# Shaping a minibinder against IscA

A methionine sits on a strand of IscA, an iron-binding protein involved in Fe-S cluster assembly, just past a phenylalanine, a leucine and a glycine. Together they offer a greasy patch to a 72-residue minibinder.

The target sequence: MKLILSEEVLSFAASKGEKALTVDLFTAGNSCIPVSEPHVHFGPPKDPVHKYDVLEQDGLKIYIFKGADAKKGEIRIHVKRFLGMKSLEAEGLNML

The starting binder: SARIYFEMGGMRFFIYENGRVRVEGLYLILDDVRELKDILLKNRKDWIKELGSEEIYDRLLKKIEEYEKELQ

Co-folded model of the target and the binder:
């Protein structure tokens, strides 16, 4: 599995002084069918670290939720802008 | 179910089709609350359009201002 961080993500991390990035799954439990969606944030995970694969890349310590499955063997992280907010978004994950 | 979901810092926001605003404050940090307040104020028109009404926007802003007061 290959992880690709855009240049904008690296610049964003540097601008905030962030040294870690987490790719997580968020389950929306308010529907008849649970839906898991990827969430990407700076910093270590809030859940126990053993739930994650850990790697170092591009000057960041990266936590990826165990069981993450990449559609074409790649996970791409980019910056998304929405309503004046900058956030991180992951592409290429199969959702179960 | 929530029509809009987003996170900012240690806060999770759920906005439902009926206009109800629910906020879960997991780890409140004053700097993050202030950043979101600034974003809401600077982008008021875009937020009102996305949220669907000025009333919903006002509810969200009020909740953020309440959190800010609690943390000061």
């Amino acid at each position: 599995m290959k992880l690709i961080l855009s240049e904008e993500v690296l610049s964003f991390a540097a601008s905030k002084g962030e040294k870690a990035l987490t790719v997580d799954l968020f389950t929306a439990g308010n529907s008849c069918i649970p839906v898991s969606e990827p969430h990407v944030h700076f910093g270590p995970p809030k859940d126990p670290v053993h739930k994650y694969d850990v790697l170092e890349q591009d000057g960041l310590k990266i936590y990826i939720f165990k069981g993450a499955d990449a559609k074409k063997g790649e996970i791409r992280i980019h910056v998304k802008r929405f309503l004046g907010m900058k956030s991180l978004e992951a592409e290429g994950l199969n959702m179960l | 179910s929530a029509r809009i979901y987003f996170e900012m810092g240690g806060m999770r926001f759920f906005i439902y089709e009926n206009g109800r605003v629910r906020v879960e404050g997991l780890y409140l940090i004053l700097d993050d609350v202030r950043e979101l307040k600034d974003i809401l104020l600077k982008n008021r028109k875009d937020w009102i359009k996305e949220l669907g009404s000025e009333e919903i926007y006002d509810r969200l802003l009020k909740k953020i201002e309440e959190y800010e007061k609690e943390l000061q």

Every structure and effect on binding here is a prediction model's presumably sensible guess, not a measurement.

That methionine is the target's Met85, and binder residues Phe6, Ile39 and Trp47 start against it. The binder's Asn43, Trp47 and Glu50 meet IscA's Leu83, while binder Tyr5 rests on IscA's Phe26 and His39. Each candidate makes a few swaps in the working design, the best binder so far, and is compared with it.

1. What do Tyr27Val and Asp46Leu do? They make binding less likely, by the model. Binder Tyr27, in a loop, has no lasting target contact, and helical Asp46 only grazes IscA's Leu83. The candidate cannot be placed reliably, which these sparse contacts don't explain.

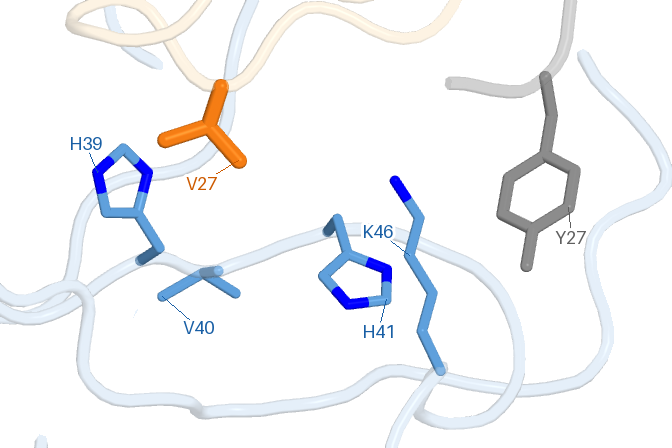
Tyr27Val near target His39, His41 and Lys46, with the old side chain gray, the new one orange and target residues blue. Each close-up shows one of several predicted models, with close polar atoms joined by dashes; a bond that most other predictions lack is treated as absent in the text.

2. How about Ala2Asp with Ile39Thr? The model finds this candidate less likely to bind, and gives it no dependable pose. Ala2 has no regular partner, but Ile39 presses from the binder's helix onto IscA's Gly84 and Met85. Smaller, polar threonine may cover that patch poorly.

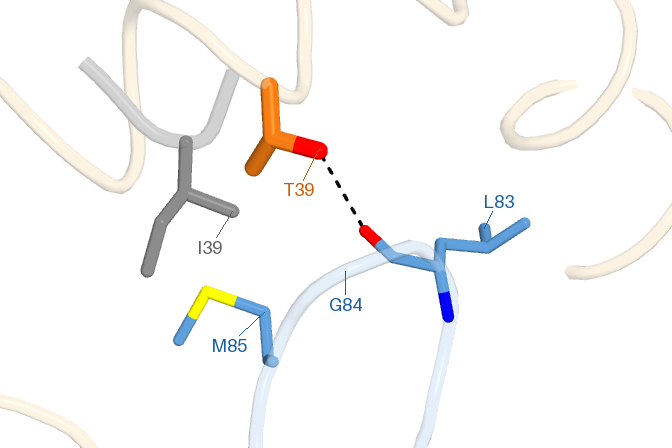
Ile39Thr beside target Leu83, Gly84 and Met85.

3. What happens with Ser1Leu and Ile39Met? Predicted binding becomes less likely, and the placement uncertain. Ser1 makes no stable contact, so suspicion falls on position 39. Methionine is still hydrophobic, suggesting that isoleucine's branched shape matters too, though neither swap is tested alone.

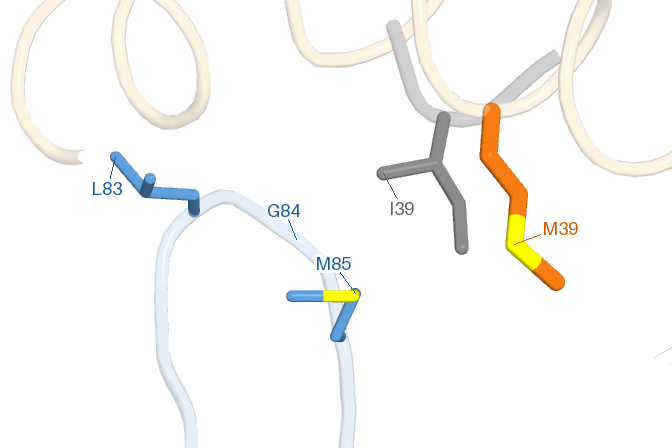
Ile39Met beside target Leu83, Gly84 and Met85.

4. Where do Glu7Lys, Leu26Lys and Trp47Phe lead? To a candidate modelled as less likely to bind, without a settled pose. Glu7 only brushes IscA's His39, and Leu26 has no consistent contact. Trp47, however, lies against the target's Leu83 and Met85 and hydrogen-bonds to the Leu83 backbone. Phenylalanine lacks the ring NH for that bond.

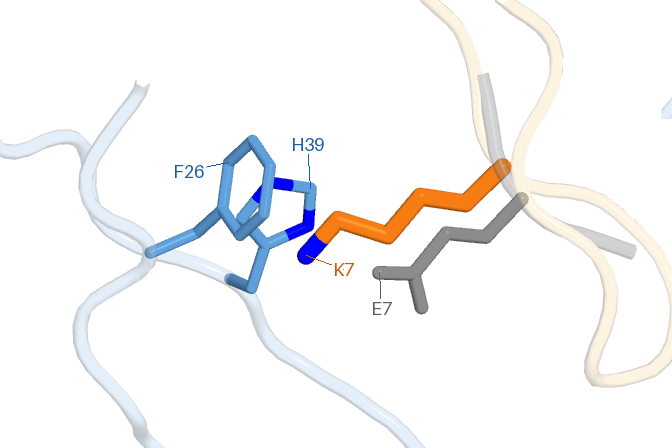
Glu7Lys near target Phe26 and His39.

5. How do Phe6Leu, Leu36Ala and Asp46Gly fare? Binding is less likely, by the model, and no clear pose emerges. Phe6 leans on IscA's Met85 and Leu36 skims it, so shrinking both may uncover the methionine. Glycine could also loosen the binder's helix.

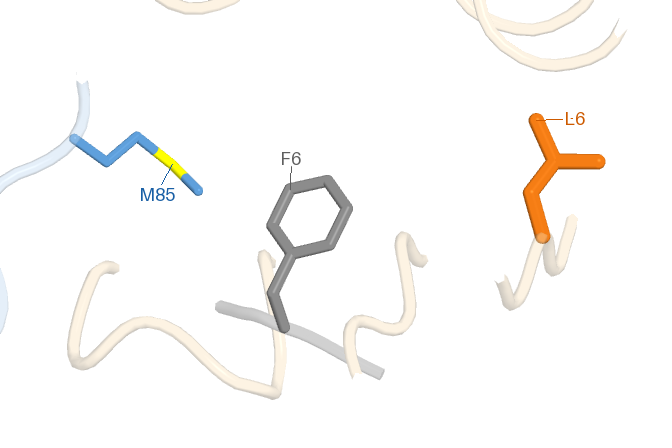
Phe6Leu beside target Met85.

6. What of Arg12Tyr, Trp47Leu and Glu50Leu? The model rates this candidate less likely to bind and cannot dock it convincingly. Arg12 only just reaches IscA's Phe26, whereas Trp47 and Glu50 together cover the target's Phe82, Leu83 and Met85. Leucine supplies neither tryptophan's broad face nor its hydrogen bond.

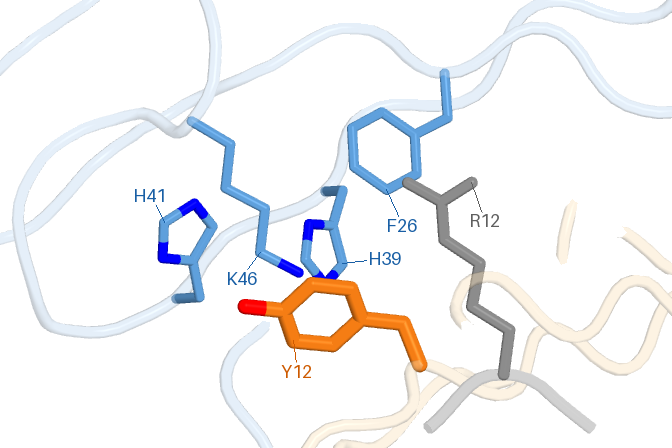
Arg12Tyr near target Phe26, His39, His41 and Lys46.

7. What follows from Ser1Gln, Ala2His and Trp47Ile? A lower predicted chance of binding, with no trustworthy placement. The first two positions have no steady hold on the target, so losing tryptophan's grip around IscA's Leu83 is the likeliest cause.

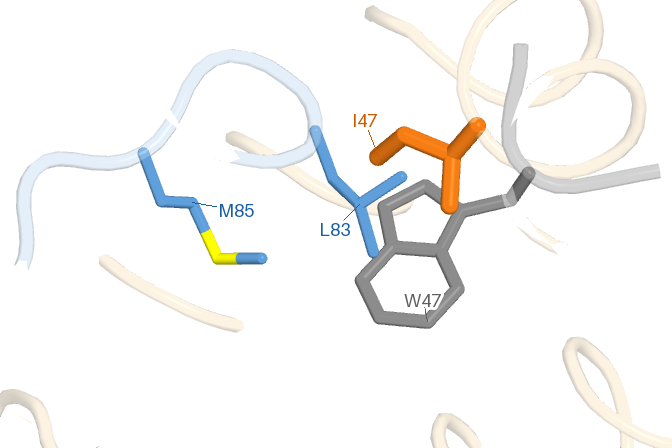
Trp47Ile beside target Leu83 and Met85.

8. What do Arg12Gln, Tyr16Lys and Asp46Ala change? The candidate is about as likely to bind, by the model. Position 12 trades a faint touch on IscA's Phe26 for faint ones on its His39 and Lys46. Binder position 16 stays unengaged, and Ala46 grazes target Leu83 as aspartate did. The starting binder remains the working design.

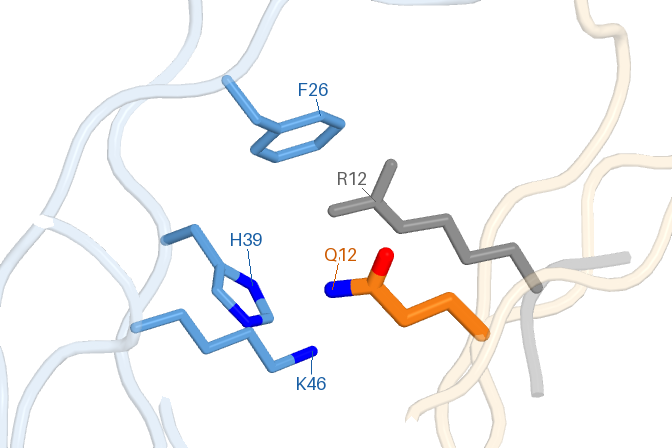
Arg12Gln near target Phe26, His39 and Lys46.

9. How about Phe14Trp, Glu35Ala and Glu50Leu? These leave the binder less likely to bind in the model, its pose unresolved. Phe14 and Glu35 lightly touch IscA's Phe26 and Lys16, respectively, while Glu50 rests on its Phe82 and Leu83. Leucine looks suited to those greasy neighbours, but any of the three swaps could be responsible.

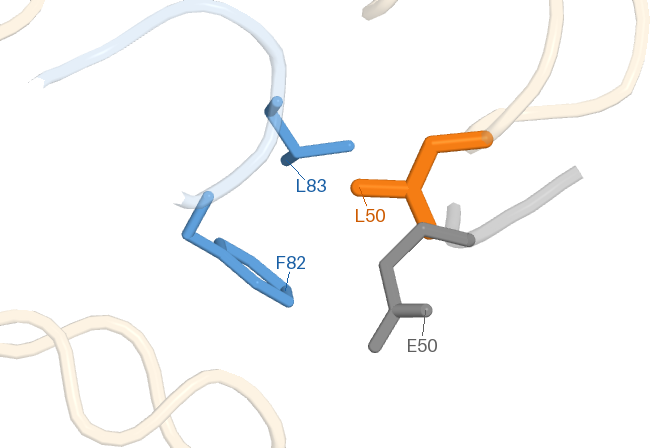
Glu50Leu beside target Phe82 and Leu83.

10. What comes of Arg12Leu, Ile39Trp and Trp47Tyr? The prediction is that binding is less likely, with no firm placement. Ile39 and Trp47 both meet IscA's Met85. Tryptophan may crowd the first position, and tyrosine may not reproduce the second's hydrogen bond.

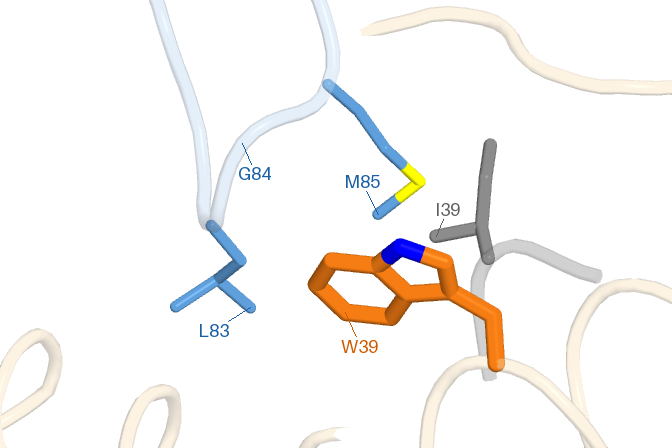
Ile39Trp beside target Leu83, Gly84 and Met85.

11. What happens with Gly10Tyr, Leu26Asn and Ile29Arg? This candidate is more likely to bind, by the model. Three previously idle loop positions find partners. Tyr10 hydrogen-bonds to IscA's Glu18 and lies on its Phe42 and Gly43, Asn26 meets its Lys46, and positive Arg29 forms a salt bridge with that same Glu18. The wider footprint apparently outweighs binder Asn43 leaving target Leu83. All three swaps enter the working design.

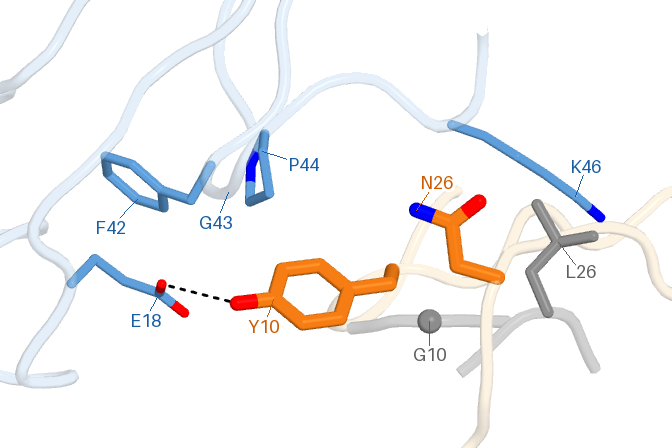
Gly10Tyr and Leu26Asn near target Glu18, Phe42, Gly43 and Lys46.

12. How do Gly25Phe, Asn26Glu and Trp47Phe fare? The model judges binding less likely and finds no reliable pose. Gly25 skims IscA's Lys46 and Asn26 rests against it, so glutamate might offer a charge pair. Any such benefit may be outweighed by added bulk at 25 or the missing tryptophan hydrogen bond.

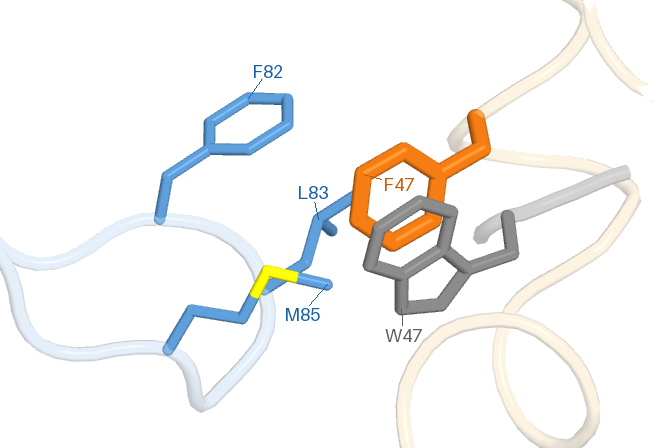
Trp47Phe beside target Phe82, Leu83 and Met85.

13. What about Glu7Pro with Phe13Met? Binding becomes more likely, by the model. Glu7, on the first strand, by now hydrogen-bonds to IscA's His39; proline's nonpolar ring meets its Met85 instead. The binder shifts, bringing Tyr5 onto the target's Phe82 and Met85 and moving Phe6 from that methionine to target His39. Position 13 has no lasting contact either way, though it could act through the fold. Both swaps are kept.

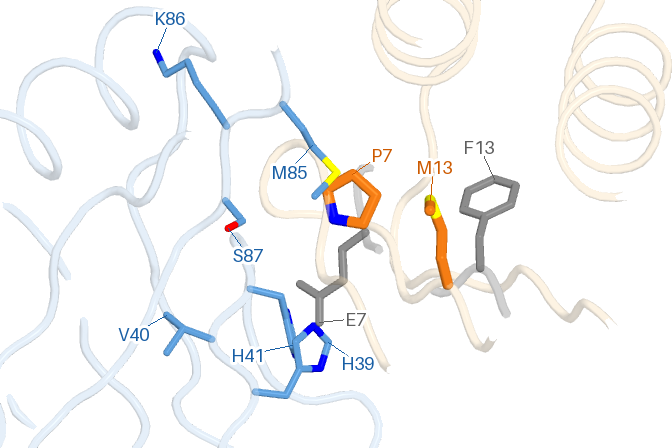
Glu7Pro and Phe13Met with target His39, His41, Met85 and Lys86.

14. Where do Phe14Tyr, Asp32Glu and Glu50Gln lead? To a candidate predicted to be far less likely to bind, with no credible pose. Each swap is conservative, yet each alters a contact: Phe14 on IscA's Phe26, Asp32 in a salt bridge with its Lys16, and Glu50 on its Phe82 and Leu83. Small mismatches may add up.

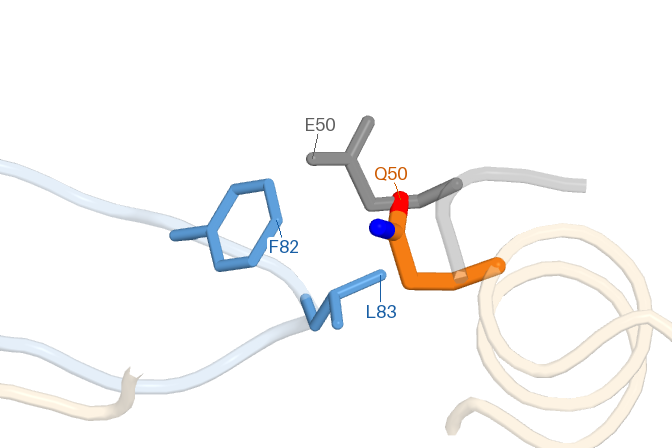
Glu50Gln beside target Phe82 and Leu83.

15. What do Val23Ile, Gly25Ala and Leu36Phe do? They make binding more likely in the model. Where Leu36 hardly reached IscA's Met85, the larger ring sits against it, and aromatic rings generally pair well with methionine. Positions 23 and 25 stay unengaged, but their neighbours rearrange: Asn26 takes over Tyr27's hydrogen bond to the target's Pro44 backbone, and Tyr27 bonds to target Glu18. Either effect could help, and all three swaps carry forward.

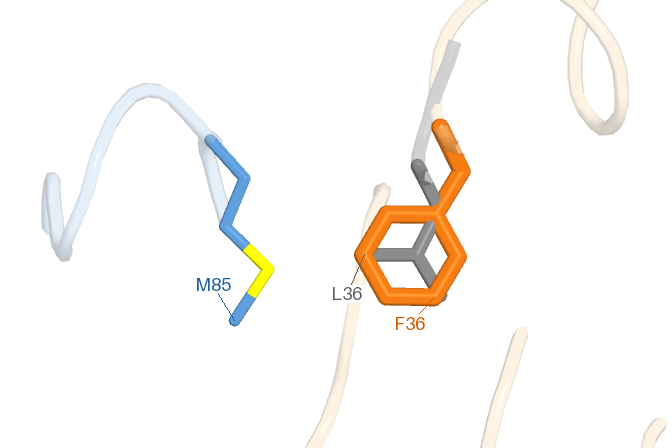
Leu36Phe beside target Met85.

16. What comes of Met8Phe, Met13Phe and Lys49Arg? The model finds this candidate more likely to bind. Met8 shared a backbone hydrogen bond with IscA's Lys86, whereas Phe8 lies on its Met85. The pose adjusts, returning Tyr5 to target Phe26 and putting Phe6 on target Phe82 and Met85. Neither Arg49 nor the restored Phe13 holds the target, so aromatic cover of the methionine is a plausible explanation. This becomes the working design.

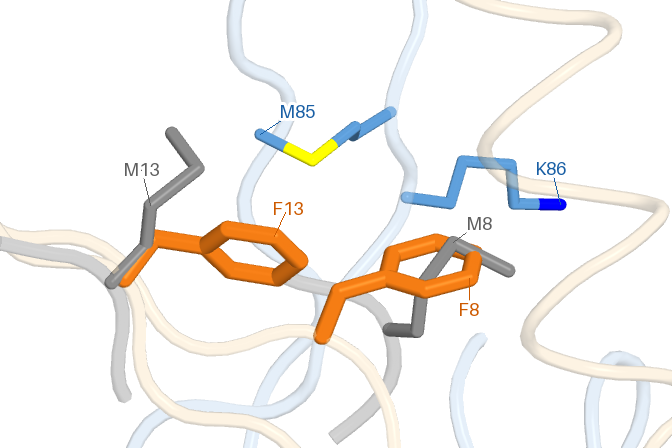
Met8Phe and Met13Phe with target Met85 and Lys86.

17. How about Tyr10Phe with Tyr27Asp? Binding is far less likely, by the model. Tyr10 lay against IscA's His41, Gly43 and Lys46 and hydrogen-bonded to its Pro44 backbone, while Tyr27 leaned on the same lysine. Neither replacement keeps a stable contact, and the binder shifts, pulling Phe6 off the greasy patch despite gaining a salt bridge from Asp32 to target Lys16. The lost hydroxyl at 10, the lost ring at 27, or both may be responsible.

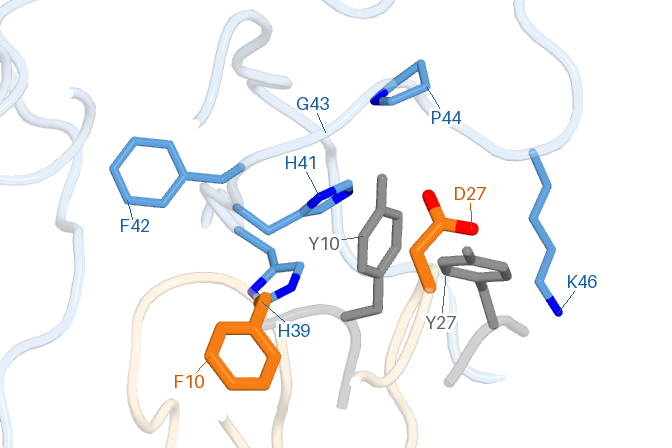
Tyr10Phe and Tyr27Asp near target His41, Gly43, Pro44 and Lys46.

The best design overall is candidate 16, which has a confidently predicted interface and is modelled as far more likely to bind than the start. It carries Glu7Pro, Met8Phe, Gly10Tyr, Val23Ile, Gly25Ala, Leu26Asn, Ile29Arg, Leu36Phe and Lys49Arg.

Its sequence: SARIYFPFGYMRFFIYENGRVRIEANYLRLDDVREFKDILLKNRKDWIRELGSEEIYDRLLKKIEEYEKELQ

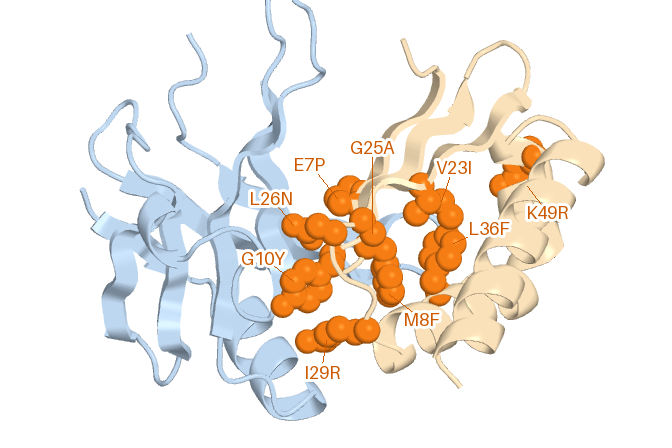
The final complex, with the target pale blue, the binder pale orange and side chains that differ from the start as orange spheres.

The predictions favor a hydrophobic, largely aromatic cradle for IscA's Met85, built from binder Phe6, Phe8, Phe36, Ile39 and Trp47. The tryptophan also hydrogen-bonds to the backbone of target Leu83, a residue that binder Glu50 rests against. On the binder's strands, Tyr5, Arg12 and Phe14 cover IscA's Phe26, with the arginine also bonding to its His39.

Beyond that, they favor side chains that combine packing with polarity: Tyr10 at the target's Pro44 backbone, Asn26 and Tyr27 along its Lys46, and complementary charges, with Arg29 facing its Glu18 and Glu35 its Lys16.

They argue against replacing Trp47, Ile39 or Glu50, removing both loop tyrosines, or assuming that conservative swaps at contacts are harmless. Because swaps always come in groups here, each position's contribution remains an inference.